Researcher: The target is an RNHCP domain-containing protein from Syntrophomonadaceae, possibly just one domain of it: MLKPEGVKLSIQCPACKRSSEEYSWTMKTAAMFSIGEDTCPGVLQVMLATLDGEGEYFDGYRMVCPRCHNGVNFDEIQLPAEEEIRAYAEAAGEEYRNLWL

The starting nanobody, numbered sequentially along the chain, is: EVQLVESGGGLVQPGGSLRLSCAASDYSLSRLNVGWYRQAPGKGREFVAAISHKGSTKYADSVKGRFTISRDNSKNTVYLQMNSLRAEDTAVYYCAARDSDNYYVLYWGQGTQVTVSS

Predicted complex (target, then binder):
Amino acid sequence: MLKPEGVKLSIQCPACKRSSEEYSWTMKTAAMFSIGEDTCPGVLQVMLATLDGEGEYFDGYRMVCPRCHNGVNFDEIQLPAEEEIRAYAEAAGEEYRNLWL
Amino acid sequence: EVQLVESGGGLVQPGGSLRLSCAASDYSLSRLNVGWYRQAPGKGREFVAAISHKGSTKYADSVKGRFTISRDNSKNTVYLQMNSLRAEDTAVYYCAARDSDNYYVLYWGQGTQVTVSS
């Protein structure tokens, strides 16, 4: 299991207003939408692409809240601070940053 | 129904060039994010290059400076120009397209073989 250890990044669901770890969002989203063969990116990857000016490649990306199970469009979330995202990405490691899928 | 057809593959010597084409019928590629992926025998499918529906491009590190992706909307076609080819570029190359309004609408071509060999 590639879960980042010792670090967390929280994302608030715009529907239910509860916050969950990025890892939980990624796993629930992939469970709902992945069709295998690296077709569903991790939420961290989409966040990094957005920060790097490459977010348009993920236009139309939807996520699933791990608590309320509602689908939300990525552009509806309040993005965590850039420095927080990048620190989380560095701590999570290259393999997790490039997870999938 | 969108169908993607790759062409332009073949056998080429190391250092050579090929130009792959990805053409679509019955749908405009201009609204899609289009990418090239490749799969060598016994390996997983890997990203090569992409062009967004807005025209931005990106490349895998292993091909930067050697490959160029482009789009010709008048021909409804996306191209991959591959220069300075190496043996490790040998693979089946697939064109894939994603809808910019629904990321999970994904279309794949059938693939075209590229073989780089002396």
């Amino acid at each position: 299991m590639l879960k980042p250890e010792g670090v967390k990044l929280s994302i608030q669901c715009p529907a239910c207003k509860r916050s969950s770890e990025e890892y939980s969002w990624t796993m629930k989203t992939a469970a709902m939408f992945s069709i295998g063969e690296d077709t569903c990116p991790g939420v961290l990857q989409v966040m990094l692409a957005t920060l790097d000016g490459e977010g348009e490649y993920f236009d139309g990306y939807r996520m699933v809240c791990p608590r309320c199970h509602n689908g939300v469009n990525f552009d509806e979330i309040q993005l965590p601070a850039e420095e927080e995202i990048r620190a989380y990405a560095e701590a999570a490691g290259e393999e997790y940053r490039n997870l999938w899928l | 129904e969108v169908q993607l057809v790759e062409s332009g593959g073949g056998l080429v010597q190391p250092g050579g060039s090929l130009r792959l084409s990805c053409a679509a019928s019955d749908y405009s590629l201009s609204r899609l994010n289009v990418g090239w992926y490749r799969q060598a025998p016994g390996k997983g499918r890997e990203f090569v290059a992409a062009i967004s529906h807005k025209g931005s491009t990106k490349y895998a590190d292993s091909v930067k400076g050697r490959f160029t992706i482009s789009r010709d909307n008048s021909k409804n076609t996306v191209y991959l120009q591959m220069n300075s080819l190496r043996a490790e570029d040998t693979a089946v190359y697939y064109c894939a397209a994603r809808d910019s309004d629904n990321y999970y609408v994904l279309y794949w071509g059938q693939g075209t073989q590229v073989t780089v060999s002396s």

Modeller: Every structure and every effect on binding here is computed, not measured.

Researcher: The first round is T57P in CDR2, where the binder's Thr57 makes a backbone hydrogen bond to the target's Tyr57.

Modeller: It ranks about level, so the start remains the working design. Proline only grazes Tyr57, but the binder's Asn33, Ala50 and Ser52 gain contacts with that residue, perhaps offsetting the lost bond.

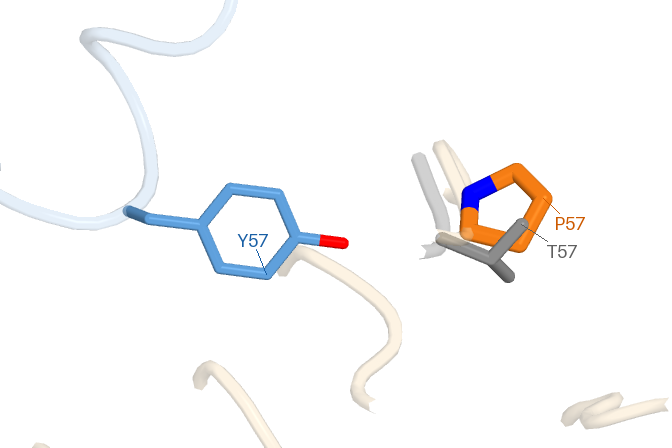
T57P beside the target's Tyr57, with the old side chain gray, the new one orange and target residues blue. Throughout, dashed lines are the polar contacts of just the one model drawn; the discussion ignores those that don't recur across predictions.

Researcher: What about N33W/Y103M? Asn33 in CDR1 hydrogen-bonds to the backbone of the target's Glu56 and Tyr57. Tyr103 in CDR3 lies against the target's Pro41, Phe58, Gly60 and Tyr61, bonding backbone to backbone with Gly60.

Modeller: Predicted affinity decreases. No reliable binding arrangement emerges, and either swap could be responsible.

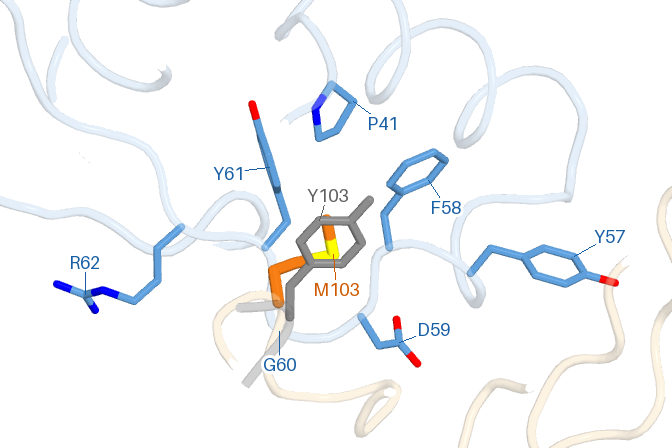
Y103M laid onto the earlier pose, near the target's Pro41, Phe58, Gly60 and Tyr61.

Researcher: And Y103M alone, replacing that same ring?

Modeller: It also ranks lower, with its placement uncertain. Flexible methionine probably cannot reproduce the broad, flat contact of a ring.

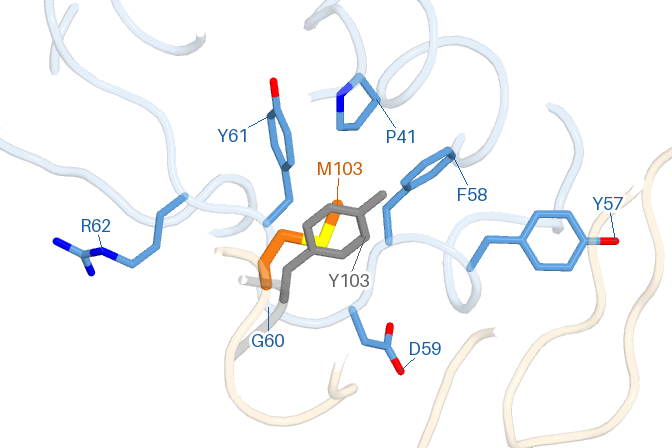
Y103M near the target's Pro41, Phe58, Gly60 and Tyr61.

Researcher: Next is L32I, at a CDR1 leucine with no lasting target contact.

Modeller: Predicted affinity decreases, and the binding geometry becomes doubtful. Contacts don't explain this; branching nearer the backbone might disturb the loop.

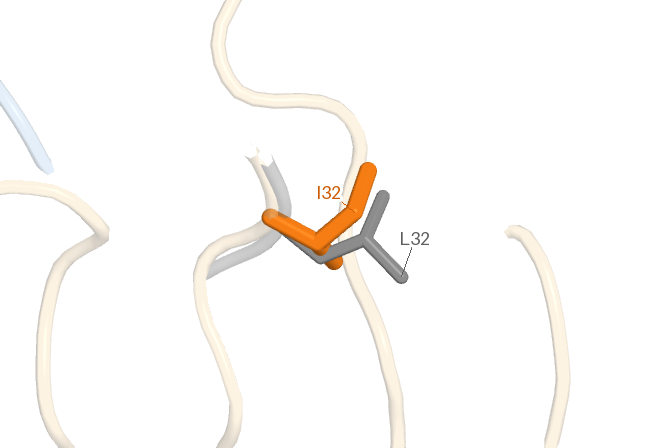
L32I laid onto the earlier pose, with no target residue close enough to draw.

Researcher: Y103I/Y104Q replaces both neighbouring CDR3 rings. Tyr104 rests against the target's Phe33, Tyr61 and Arg62, and hydrogen-bonds to the Arg62 backbone.

Modeller: The pair ranks lower and has no dependable placement. Losing aromatic surface against a ring-rich patch is a plausible cause, though the swaps can't be separated.

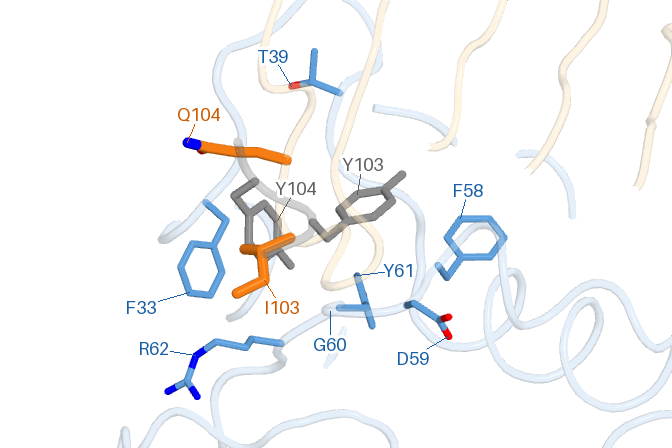
Y103I/Y104Q laid onto the earlier pose, near the target's Phe33, Phe58, Tyr61 and Arg62.

Researcher: How about T57L/N102K? Thr57 has its backbone bond to the target's Tyr57, while Asn102 in CDR3 just brushes the target's Gly60.

Modeller: Predicted affinity decreases. The complex is too uncertain to show whether leucine's bulk or lysine's charge matters.

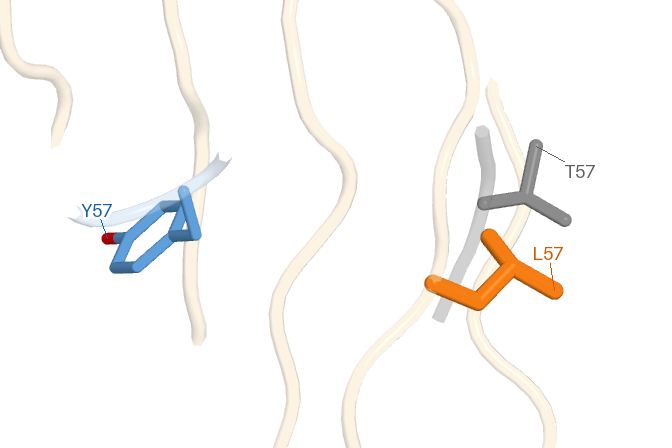
T57L beside the target's Tyr57.

Researcher: N33E changes the amide that bonds to the backbone of the target's Glu56 and Tyr57.

Modeller: It ranks lower, without a convincing fit. Glutamate is longer, cannot donate those hydrogen bonds and brings negative charge near Glu56, so it probably suits the spot poorly.

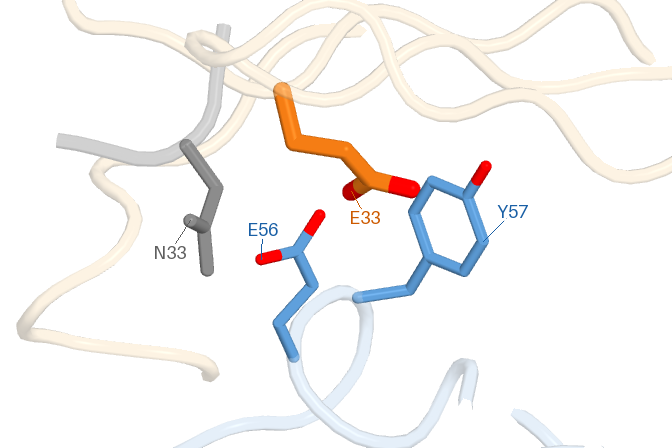
N33E near the target's Glu56 and Tyr57.

Researcher: Then S56R/Y103F. Ser56 in CDR2 hydrogen-bonds to the target's Glu56, and both touches and bonds to its Tyr57. Tyr103 still covers the patch around the target's Gly60.

Modeller: Predicted affinity increases, and this becomes the working design. Arg56 lies along Glu56, forms a salt bridge with it and hydrogen-bonds to the target's Gly53 backbone, keeping the backbone bond to Tyr57. Phe103 retains tyrosine's contacts and adds the target's Trp100, while the binder's Thr57 loses its bond. Charge pairing and a more hydrophobic ring could both help, but neither is isolated.

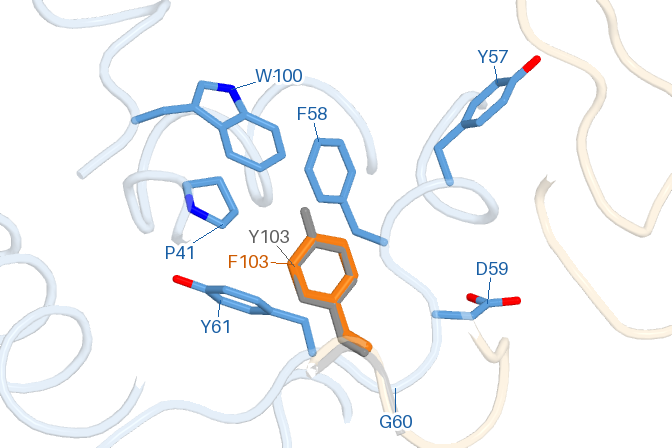
Y103F among the target's Pro41, Phe58, Gly60, Tyr61 and Trp100.

Researcher: What does F103I do to that ring against the target's Pro41, Phe58, Gly60, Tyr61 and Trp100?

Modeller: Predicted affinity decreases sharply, and no trustworthy arrangement is found. Isoleucine is hydrophobic too, which suggests that size and flatness also matter.

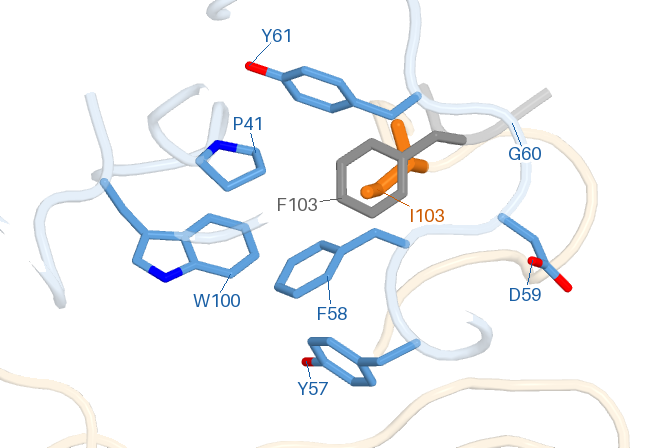
F103I near the target's Pro41, Phe58, Tyr61 and Trp100.

Researcher: And F103T, at the same patch?

Modeller: That ranks far lower, with the docking unresolved. Small, polar threonine would probably leave much of the patch uncovered.

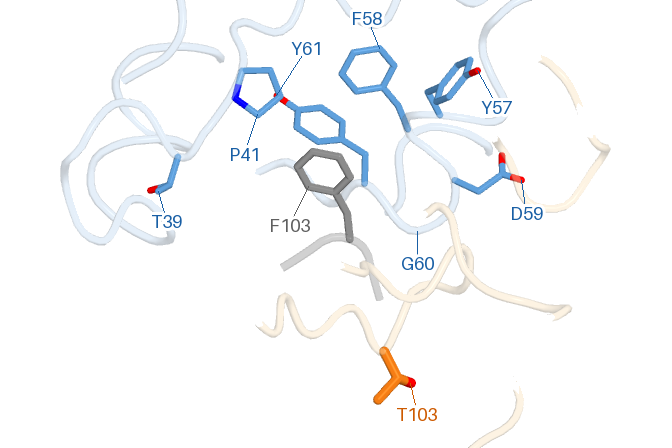
F103T laid onto the earlier pose, near the target's Pro41, Phe58 and Tyr61.

Researcher: S52W changes a CDR2 serine that sits against the target's Glu56 and Tyr57 and hydrogen-bonds to Glu56.

Modeller: Predicted affinity decreases, and the placement is unclear. Tryptophan removes the hydroxyl and probably crowds a close approach to the target's helix.

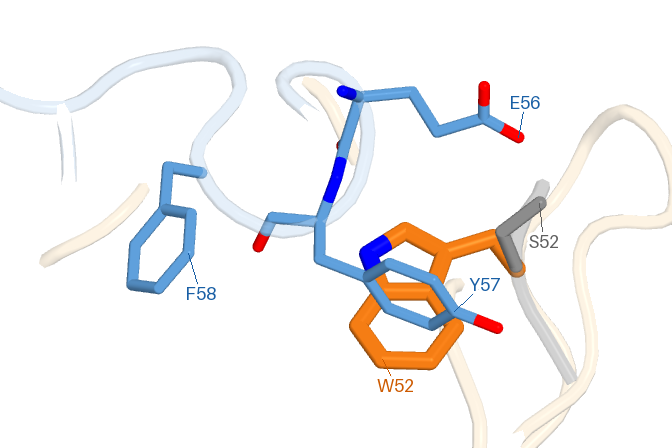
S52W laid onto the earlier pose, near the target's Glu56, Tyr57 and Phe58.

Researcher: T57P comes up again, with Thr57 now only skimming the target's Tyr57.

Modeller: This time it ranks higher and joins the working design. Proline itself makes little contact, but the binder's Asn33 again settles against Tyr57, and Ala50 and Ser52 gain backbone bonds to it. Proline may hold the loop in a useful shape, and now it has no threonine bond to sacrifice.

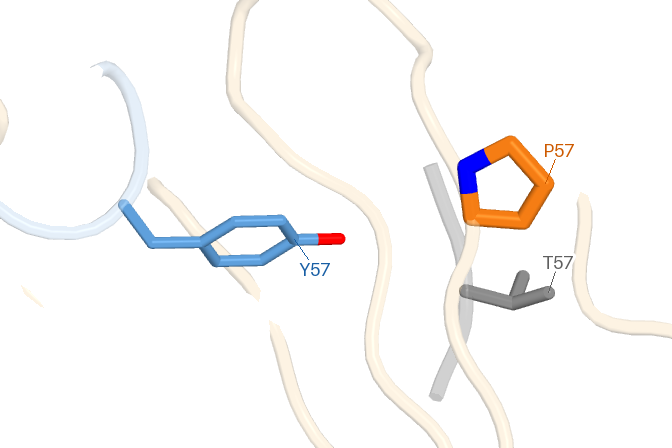
T57P beside the target's Tyr57.

Researcher: What of K54R, where the CDR2 lysine leans on the target's Glu56?

Modeller: Predicted affinity decreases. Arginine adds a salt bridge to Glu56, but the binder's Asn33 loses its bond to the target's Tyr57 backbone, and the binder's Ser100 loses its backbone bond with Gly60. Those losses seem to outweigh the new charge pair.

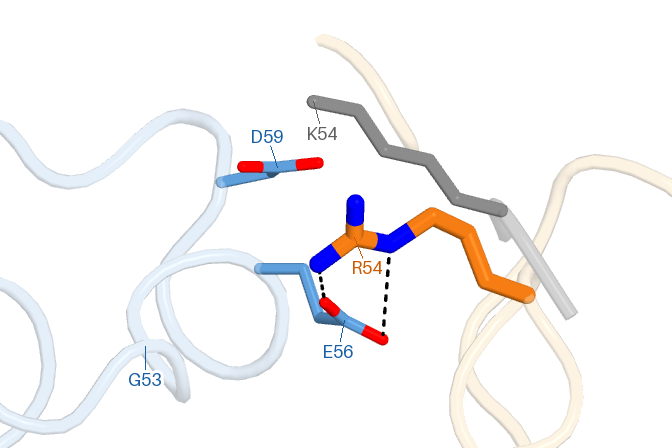
K54R near the target's Gly53, Glu56 and Asp59.

Researcher: N102S shortens the asparagine at the edge of the target's Gly60.

Modeller: It ranks lower. Serine makes the same faint contact, so the interface offers no explanation.

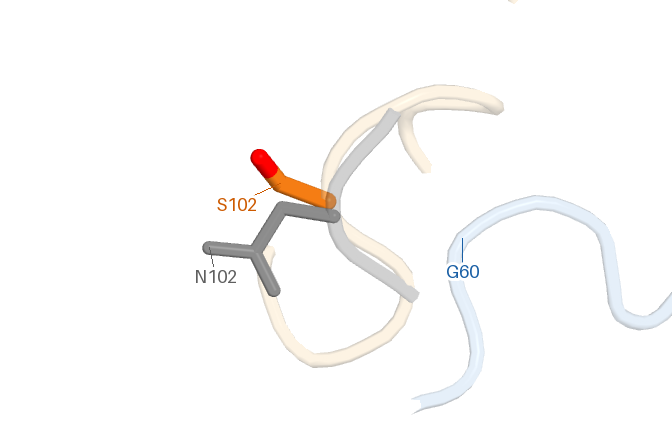
N102S beside the target's Gly60.

Researcher: Now L32Y, at the CDR1 leucine that lacks a consistent target contact.

Modeller: Predicted affinity increases greatly, and the working design takes this swap. Tyrosine has no consistent target contact either. Its ring may support the binding loops in a way that neither leucine nor isoleucine does, but that is conjecture.

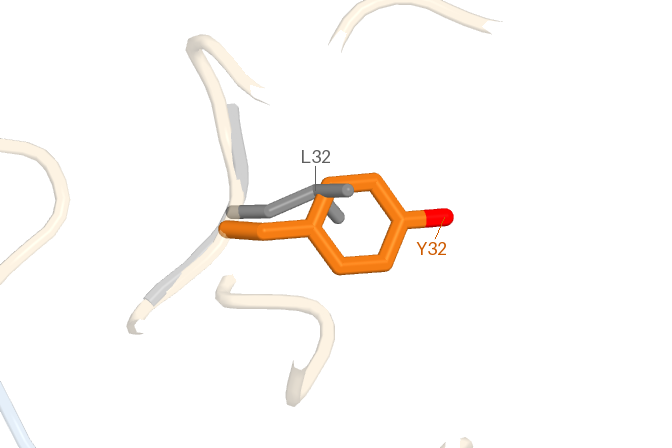
L32Y, with no target residue close enough to draw.

Researcher: And H53R/R56S? His53 in CDR2 hydrogen-bonds to the target's Asp59, while Arg56 engages its Gly53, Glu56 and Tyr57.

Modeller: The pair ranks far lower. Arg53 forms a salt bridge with Asp59, but Ser56 keeps only the backbone bond to Tyr57. The binder's Asn33 also stops resting on Tyr57, and Ser52 loses its backbone bond there. A looser hold on the helix is a likely cause, though neither swap can be blamed alone.

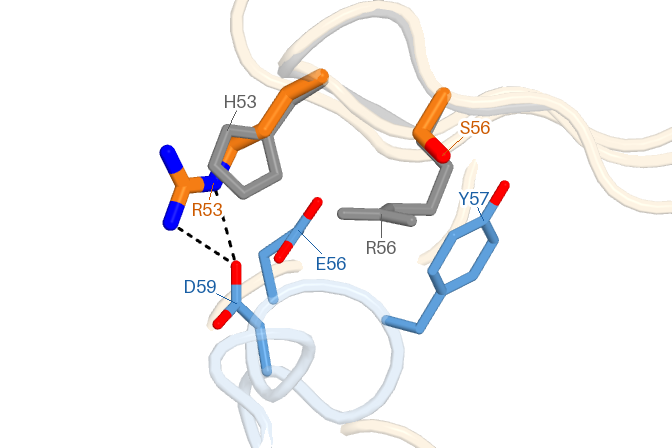
H53R/R56S near the target's Glu56, Tyr57 and Asp59, with the old binder laid onto the new pose.

Researcher: What about F103S, at the ring spanning the target's Pro41, Phe58, Gly60, Tyr61 and Trp100?

Modeller: There is a large decrease in predicted affinity, with no credible docking. Serine probably offers too little nonpolar surface for this patch.

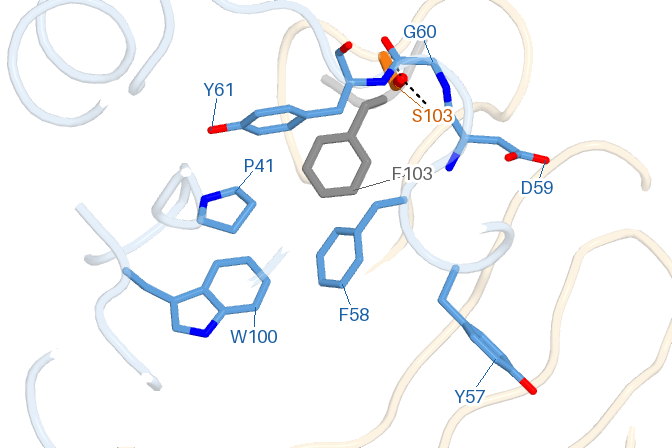
F103S near the target's Pro41, Phe58, Tyr61 and Trp100.

Researcher: Which design comes out best overall?

Modeller: The one carrying L32Y/S56R/T57P/Y103F. It ranks far higher than the start, and its interface is predicted with confidence. Its sequence is: EVQLVESGGGLVQPGGSLRLSCAASDYSLSRYNVGWYRQAPGKGREFVAAISHKGRPKYADSVKGRFTISRDNSKNTVYLQMNSLRAEDTAVYYCAARDSDNFYVLYWGQGTQVTVSS

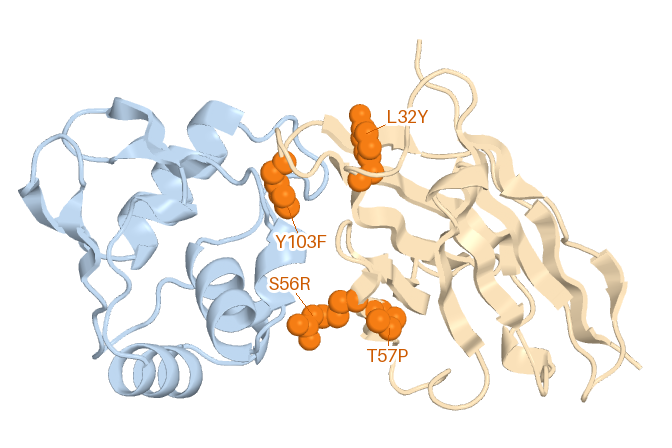
The whole final complex, with the target pale blue, the binder pale orange and the changed side chains as orange spheres.

Researcher: So what does this target want from a binder?

Modeller: The predictions favor aromatic rings in CDR3: Phe103 against the target's Pro41, Phe58, Gly60, Tyr61 and Trp100, and Tyr104 against its Phe33, Tyr61 and Arg62. Every non-aromatic residue tried at 103 ranks lower, whereas Tyr104 is never changed alone.

Around the target's helical Glu56 and Tyr57, they favor compact hydrogen-bonding residues at binder positions 33 and 52, with Arg56 pairing with Glu56 and His53 bonding to Asp59. Pro57 helps once Arg56 and Phe103 are present, and Tyr32 and Asn102 are preferred despite little or no direct contact.

They disfavor bulk at 52, negative charge at 33, isoleucine at 32, and extra salt bridges that come at the cost of the surrounding backbone hydrogen bonds.